# Fitting a nanobody to the edge of a bacterial globin

How does one binder grip both an extended stretch of backbone and a helix studded with charges? This site on a globin from Alphaproteobacteria presents both. Its N-terminal strand offers backbone hydrogen bonds, while a nearby helix mixes acidic, basic and nonpolar side chains. Every polar group that a binder covers gives up water and needs a partner in return.

Target sequence: MSDEKTITLYEAIGGDATVKALVHRFYQLMDTLPEAAHCRAIHPADLTESEEKFYDYITGYLGGPPVYMQKRGHPMLRRRHFVAEIGPQERDEWLLCFRRAMDETIAHEKLREIIGTPIEKLAHHMQNKE

Starting nanobody (VHH): QVQLVESGGGMVQPGGSLRLSCAASGFTVRDNDMSWVRRAPGKGPEWVSDISPYRGYTWYADSVKGRFTISRDNAKNTLYLQMNSLKPEDTALYYCARLIYRGNLVIIHWGQGTQVTVSS

The predicted pose of the binder on its target:
Amino acid sequence: MSDEKTITLYEAIGGDATVKALVHRFYQLMDTLPEAAHCRAIHPADLTESEEKFYDYITGYLGGPPVYMQKRGHPMLRRRHFVAEIGPQERDEWLLCFRRAMDETIAHEKLREIIGTPIEKLAHHMQNKE
Amino acid sequence: QVQLVESGGGMVQPGGSLRLSCAASGFTVRDNDMSWVRRAPGKGPEWVSDISPYRGYTWYADSVKGRFTISRDNAKNTLYLQMNSLKPEDTALYYCARLIYRGNLVIIHWGQGTQVTVSS
């Protein structure tokens, strides 16, 4: 009577088109919001490579194709190193940009919660250990 | 084994109402994330409404907010969708779905669907 299907979070939010929109919007916000100025300042002047790396990371995080591992094998997947190298202000500004980008690109609130909660918990947990 | 049986569809004029039902077995509706999903002709699936086990959180797509109400009857293990002020664009095959979130995976169980047709 009923069917079962397993999909990834990547598929559930709309796949590659949604991830590209999310990552692009994330860096647009970082580049333009006064509230994210400290986070912006620790990034390179040209955000192209940052955007490519985060796109690859988010794709893997959501269960999409393992593009990051196929291309680089490098440590964007080691979020602990990244989070530990920024201060609380830059972290909070980073999270602000990420939340707003999700709100604008992912319509389904439950999916935004599932995607965002582990990232927020990891960021705050790493800061508290200092 | 998990089963979901949707019913209550039919033909209705614009402005009319329908109540969809989803009889569930093999799991408890109260304890699961449940959703209504619709597929209009020539379009991909669209999330219509969700109800969660904790605190009865509900979510509605903007296109149906204020017109549709999701609810459940735990004694009958049944999910409902009350659809009021129906429009031609609500015409679709409506599915009841159970969602299980595990890491970056979503396990979806759904039934055969029930057809809703809104035409003047």

Residues are numbered sequentially along each chain, not by an antibody scheme. All structures and binding outcomes here come from a computational model, and none is measured in an experiment.

In the starting complex, the binder's CDR3 loop pairs with the target's strand, while CDR1, CDR2 and part of the framework meet the region around target H108 and K110. Each candidate is built on and compared with the working design, meaning the best so far.

## I107T

What happens when a CDR3 isoleucine becomes a polar threonine?

Prediction: The candidate is about as likely to bind as the start. Both side chains rest against target E4. Threonine adds a hydrogen bond to target T6, and binder W110 also meets target E4, but these contacts bring no clear gain. The working design is unchanged.

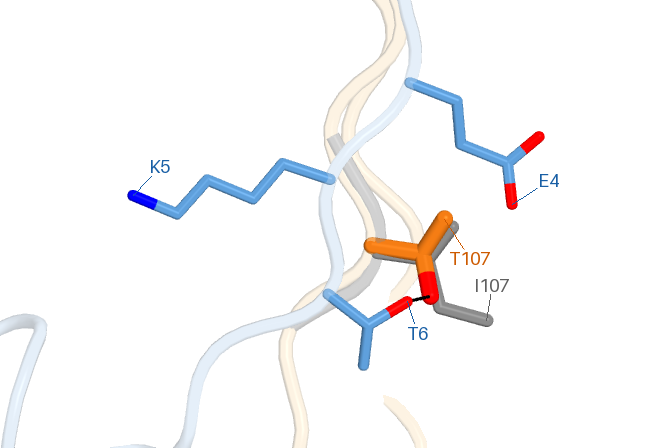
I107T, with the old side chain in gray, the new one in orange and target E4, K5 and T6 in blue. Only one of the repeated predictions is pictured each time, with dashes for its possible hydrogen bonds; the text follows the consensus of the predictions, so the two can differ.

## W59K/V106A

How does a lysine in CDR2 combine with an alanine in CDR3?

Prediction: Binding is far less likely, by the model. In the working design, binder W59 lies against target H108, and binder V106 pairs its backbone with target I7. The candidate has no reliable placement on the target. Both substitutions remove nonpolar surface, and either could be responsible.

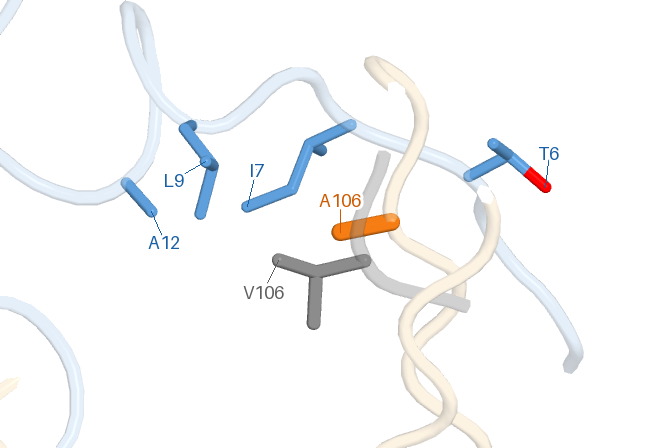
V106A, overlaid on the working design's pose, with target T6, I7, L9 and A12.

## V106I

What does one extra carbon do at this CDR3 position?

Prediction: The model finds this candidate more likely to bind. Isoleucine keeps the backbone hydrogen bond to target I7 and now nestles against target I7 and L9, probably covering nonpolar surface that valine cannot reach. V106I is carried forward.

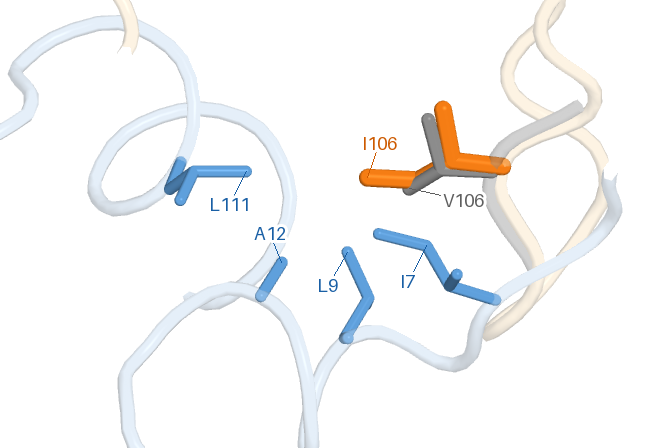
V106I beside target I7, L9, A12 and L111.

## D50H

Can histidine stand in for an aspartate in CDR2?

Prediction: The candidate is less likely to bind. The hydrogen bond from binder D50 to target H108 gives way to simple packing, and binder W47 loses its contact with that target histidine. A small hydrogen bond acceptor seems to fit better here than another ring.

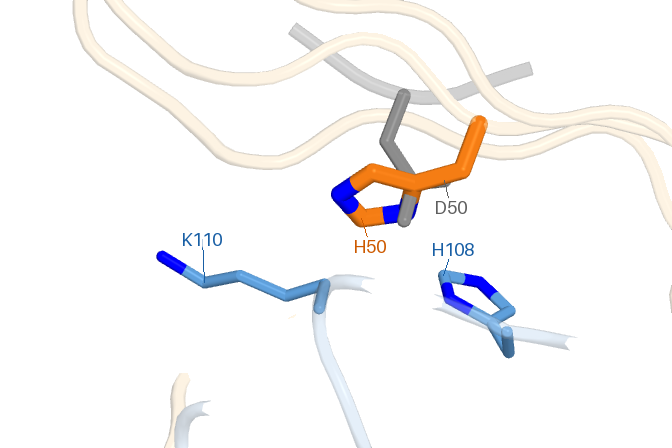
D50H with target H108 and K110.

## D33Q/I106T

What comes of placing neutral polar side chains in CDR1 and CDR3?

Prediction: Binding becomes far less likely, and the model settles on no dependable complex. Glutamine lacks the charge behind binder D33's salt bridge to target K110. Threonine puts a hydroxyl where binder I106 touches target I7 and L9. Both are plausible costs, but this candidate cannot separate them.

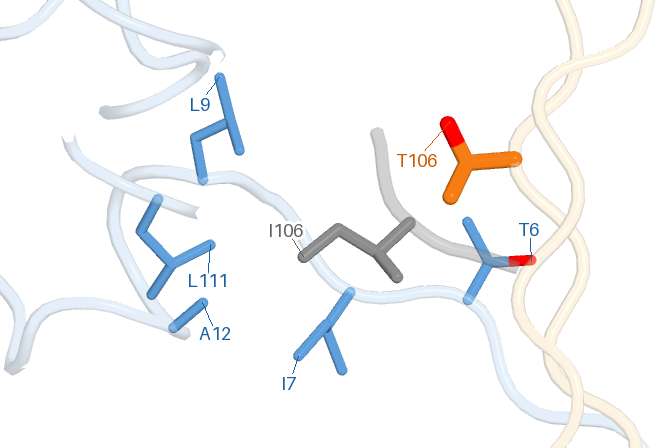
I106T, overlaid on the working design's pose, near target I7, L9, A12 and L111.

## I108D

How does an aspartate fare in place of this CDR3 isoleucine?

Prediction: By the model, the candidate is far less likely to bind. Binder I108 pairs its backbone with target K5 and leans on target I7, whereas aspartate yields no trustworthy arrangement. Holding a charge against a hydrocarbon side chain is probably costly.

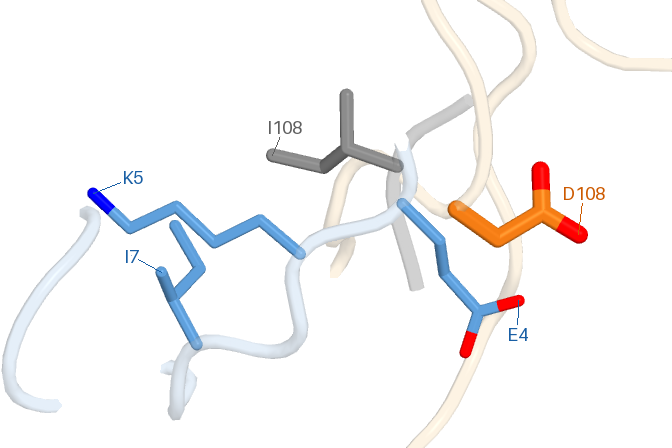
I108D, overlaid on the working design's pose, with target E4, K5 and I7.

## I108H

What about histidine, larger and mostly uncharged, at the same position?

Prediction: This candidate is also far less likely to bind, and its position on the target is uncertain. Negative charge alone therefore cannot explain both results. The shared loss is isoleucine's nonpolar contact with target I7, which appears to support the strand pairing.

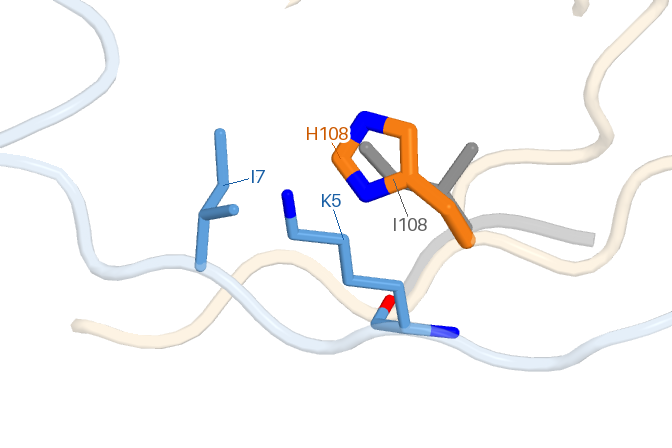
Binder substitution I108H beside target K5 and I7.

## I107D

What does aspartate do one position earlier in CDR3?

Prediction: The modelled likelihood of binding hardly moves. Packing against target E4 is traded for a hydrogen bond to target T6. Neighboring side chains on a strand point in opposite directions, which may explain why binder position 107 accepts a charge that 108 does not. The working design keeps I107.

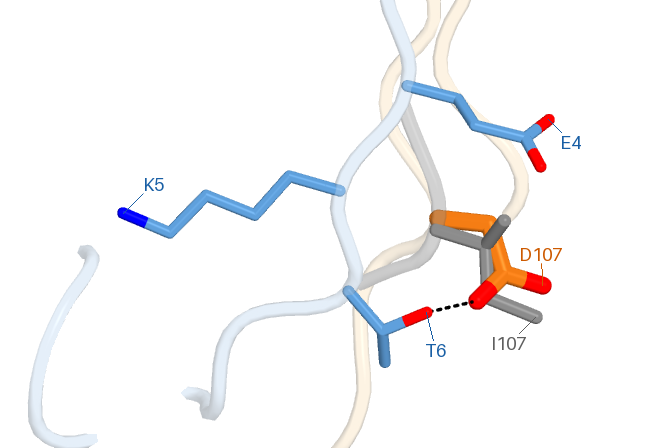
I107D with target E4, K5 and T6.

## H109F

Does it matter if the CDR3 histidine becomes phenylalanine?

Prediction: The candidate is about as likely to bind as the working design, which stays as it is. Binder H109 both touches target E4 and hydrogen bonds to it, while phenylalanine keeps only the packing. That hydrogen bond seems to be worth little, perhaps because water can replace it.

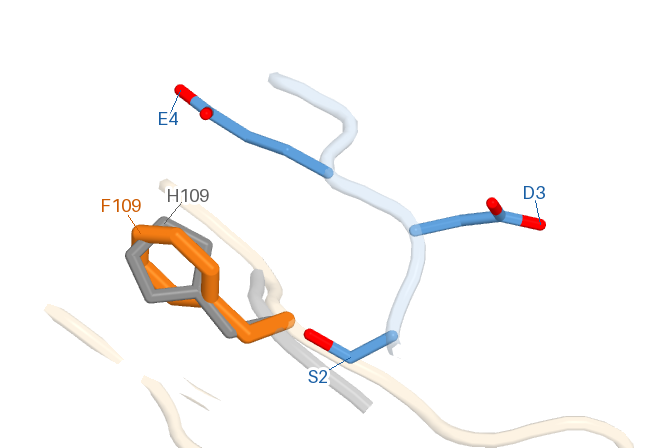
H109F near target S2, D3 and E4.

## Y54G/I107D

What if I107D comes with a glycine in CDR2?

Prediction: Together they make binding more likely, by the model. Binder D107 again hydrogen bonds to target T6 instead of resting on target E4, which binder W110 now touches. Since I107D alone makes little difference, Y54G appears to contribute, by itself or in combination. The contacts do not explain how, as neither tyrosine nor glycine there consistently reaches the target. Both substitutions join the working design.

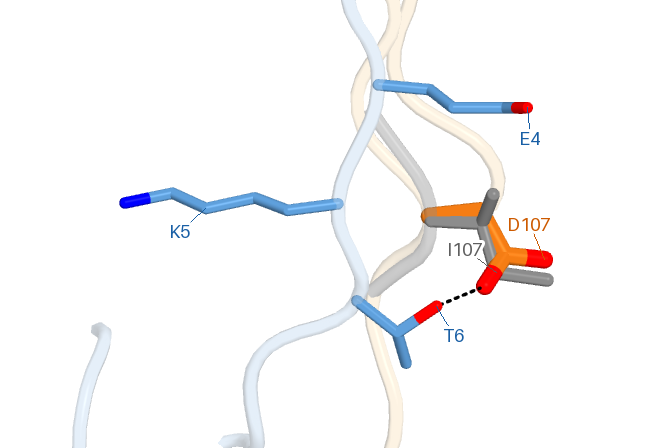
I107D in the Y54G/I107D candidate, with target E4, K5 and T6.

## D33Y

Can tyrosine take over from the aspartate in CDR1?

Prediction: The model rates this candidate less likely to bind. Tyrosine lies along target K110 and hydrogen bonds to it, but the salt bridge is gone. This lysine apparently gains more from an opposite charge than from a larger neutral partner.

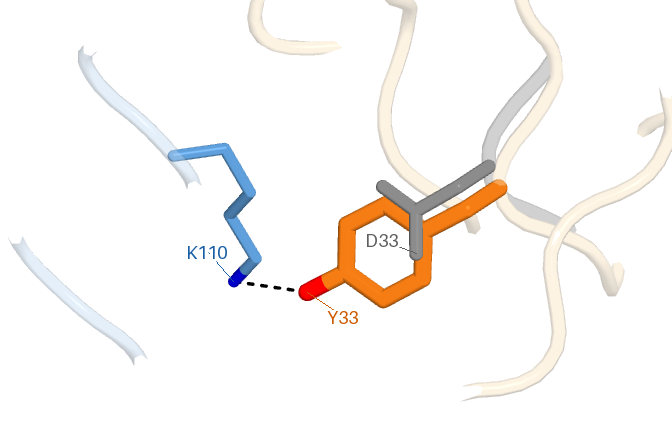
D33Y beside target K110.

## Y101L

What follows when a CDR3 tyrosine becomes leucine?

Prediction: Binding is far less likely. Binder Y101 covers target K110 and I114, and with leucine the model cannot place the nanobody with any certainty. A broad ring may span the lysine's hydrocarbon stem and the isoleucine in a way that a shorter, branched side chain cannot.

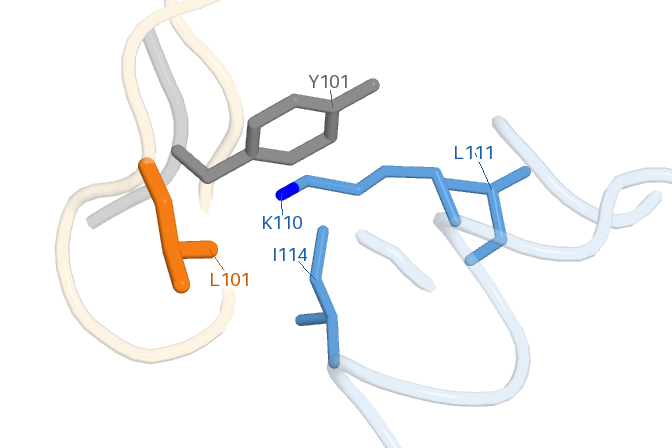
Y101L with target K110, L111 and I114.

## Y101F/L105F

How do two phenylalanines fare in CDR3?

Prediction: The pair leaves the nanobody far less likely to bind, with no well-defined complex. Y101F removes the hydroxyl from the ring that meets target K110 and I114. L105F enlarges a side chain lying across target T6 and T8. The cause could be the missing hydroxyl, the added bulk or both.

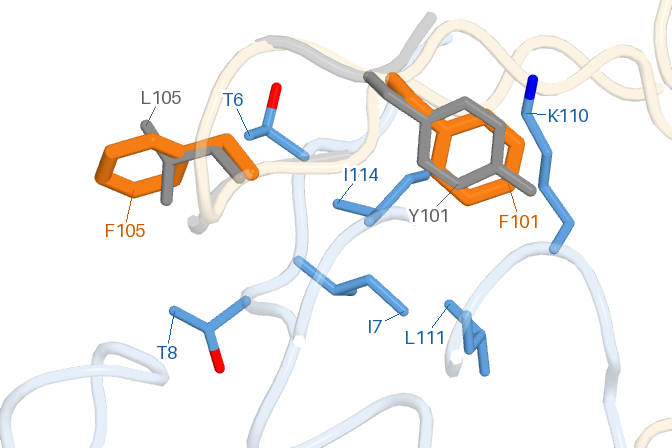
Y101F/L105F with target T6, I7, T8, K110, L111 and I114.

## N104L

What if a CDR3 asparagine becomes leucine, similar in size but nonpolar?

Prediction: By the model, binding becomes far less likely. Binder N104 pairs its backbone with target L9, tucks against target L9, L62 and G63, and hydrogen bonds to the backbone of target Y61. Leucine's side chain cannot make that last bond, which may be why no convincing complex emerges.

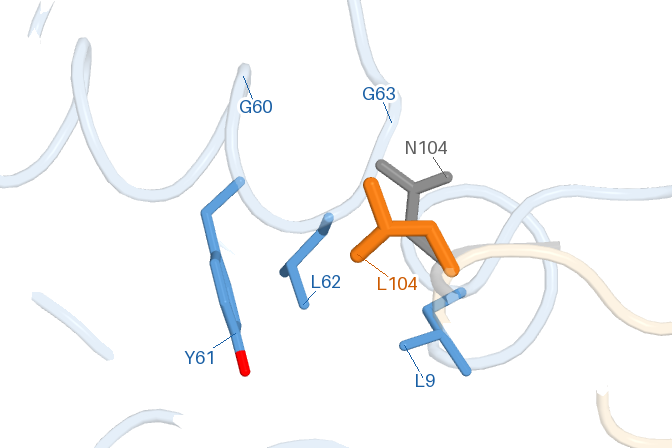
N104L among target L9, G60, Y61, L62 and G63.

## Y57K

What does a positive charge do in place of this CDR2 tyrosine?

Prediction: The candidate is more likely to bind. Binder Y57 has no lasting contact with the target, whereas lysine forms a salt bridge with target E113. Binder D50 and W59 also gain contact with target K110, suggesting that CDR2 settles closer to the helix. Y57K is carried forward.

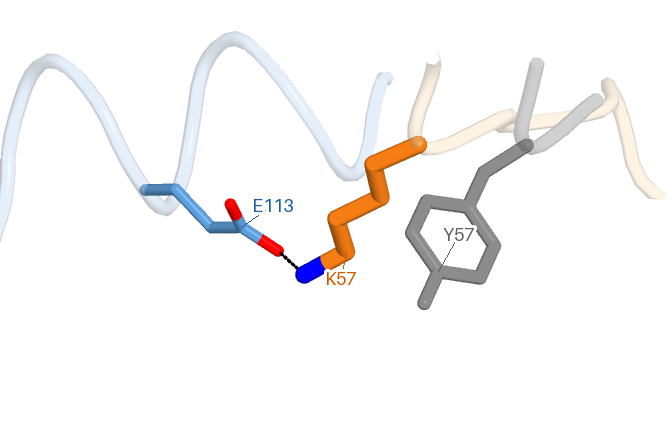
Y57K beside target E113.

## D33Y/W59K

How does tyrosine in CDR1 combine with another lysine in CDR2?

Prediction: The model judges this candidate far less likely to bind. Binder Y33 again replaces the salt bridge to target K110 with a hydrogen bond and packing. Binder K59 forms a salt bridge with target E109, but gives up tryptophan's coverage of target E109, K110 and E113 and its hydrogen bond to the last of these. Binder K57 also loses its salt bridge, and binder D50 its contact with target K110. D33Y alone costs less, though in an earlier working design, so W59K probably adds to the damage.

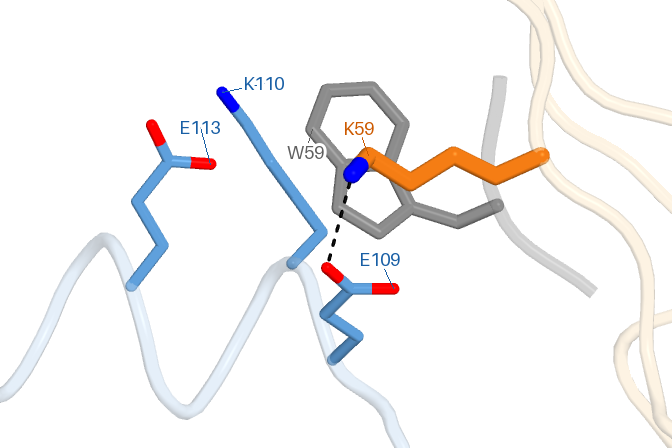
W59K with target E109, K110 and E113.

## The best design: Y54G/Y57K/V106I/I107D

With these four substitutions, the nanobody is far more likely to bind than the start, by the model, and its interface is predicted with confidence.

Final sequence: QVQLVESGGGMVQPGGSLRLSCAASGFTVRDNDMSWVRRAPGKGPEWVSDISPGRGKTWYADSVKGRFTISRDNAKNTLYLQMNSLKPEDTALYYCARLIYRGNLIDIHWGQGTQVTVSS

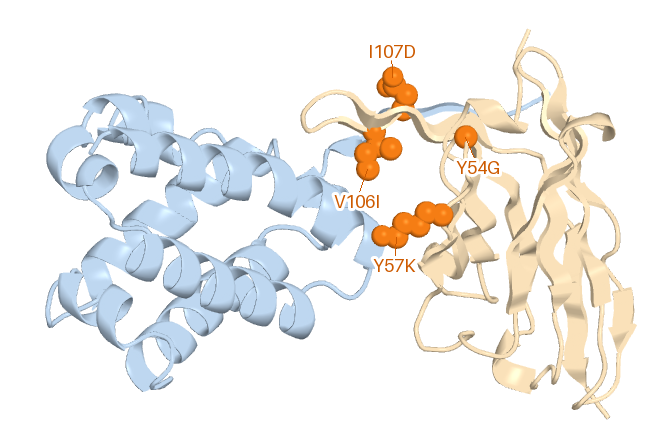
The whole final complex, with the target in pale blue, the binder in pale orange and the side chains that differ from the start as orange spheres.

## What this target wants from a binder

Along the target's strand, the predictions favor backbone pairing through binder positions 104, 106, 108 and 110. Isoleucine suits binder positions 106 and 108, which between them cover target I7 and L9, while binder N104 supplies a polar partner for the backbone of target Y61. Binder positions 107 and 109 are more forgiving: the former accepts isoleucine, threonine or aspartate, and the latter histidine or phenylalanine.

Around the helix, they favor matched polar partners: binder D33 for target K110, binder K57 for target E113 and binder D50 for target H108. Broad aromatic side chains, binder W59 and Y101, cover the helix surface. Glycine at binder position 54 is favored alongside D107, for reasons that remain unclear.

The predictions argue against polar side chains at binder position 108, leucine at 101 or 104, and rings in place of the aspartates at 33 and 50. A new hydrogen bond or salt bridge is best weighed against the contacts given up to make it.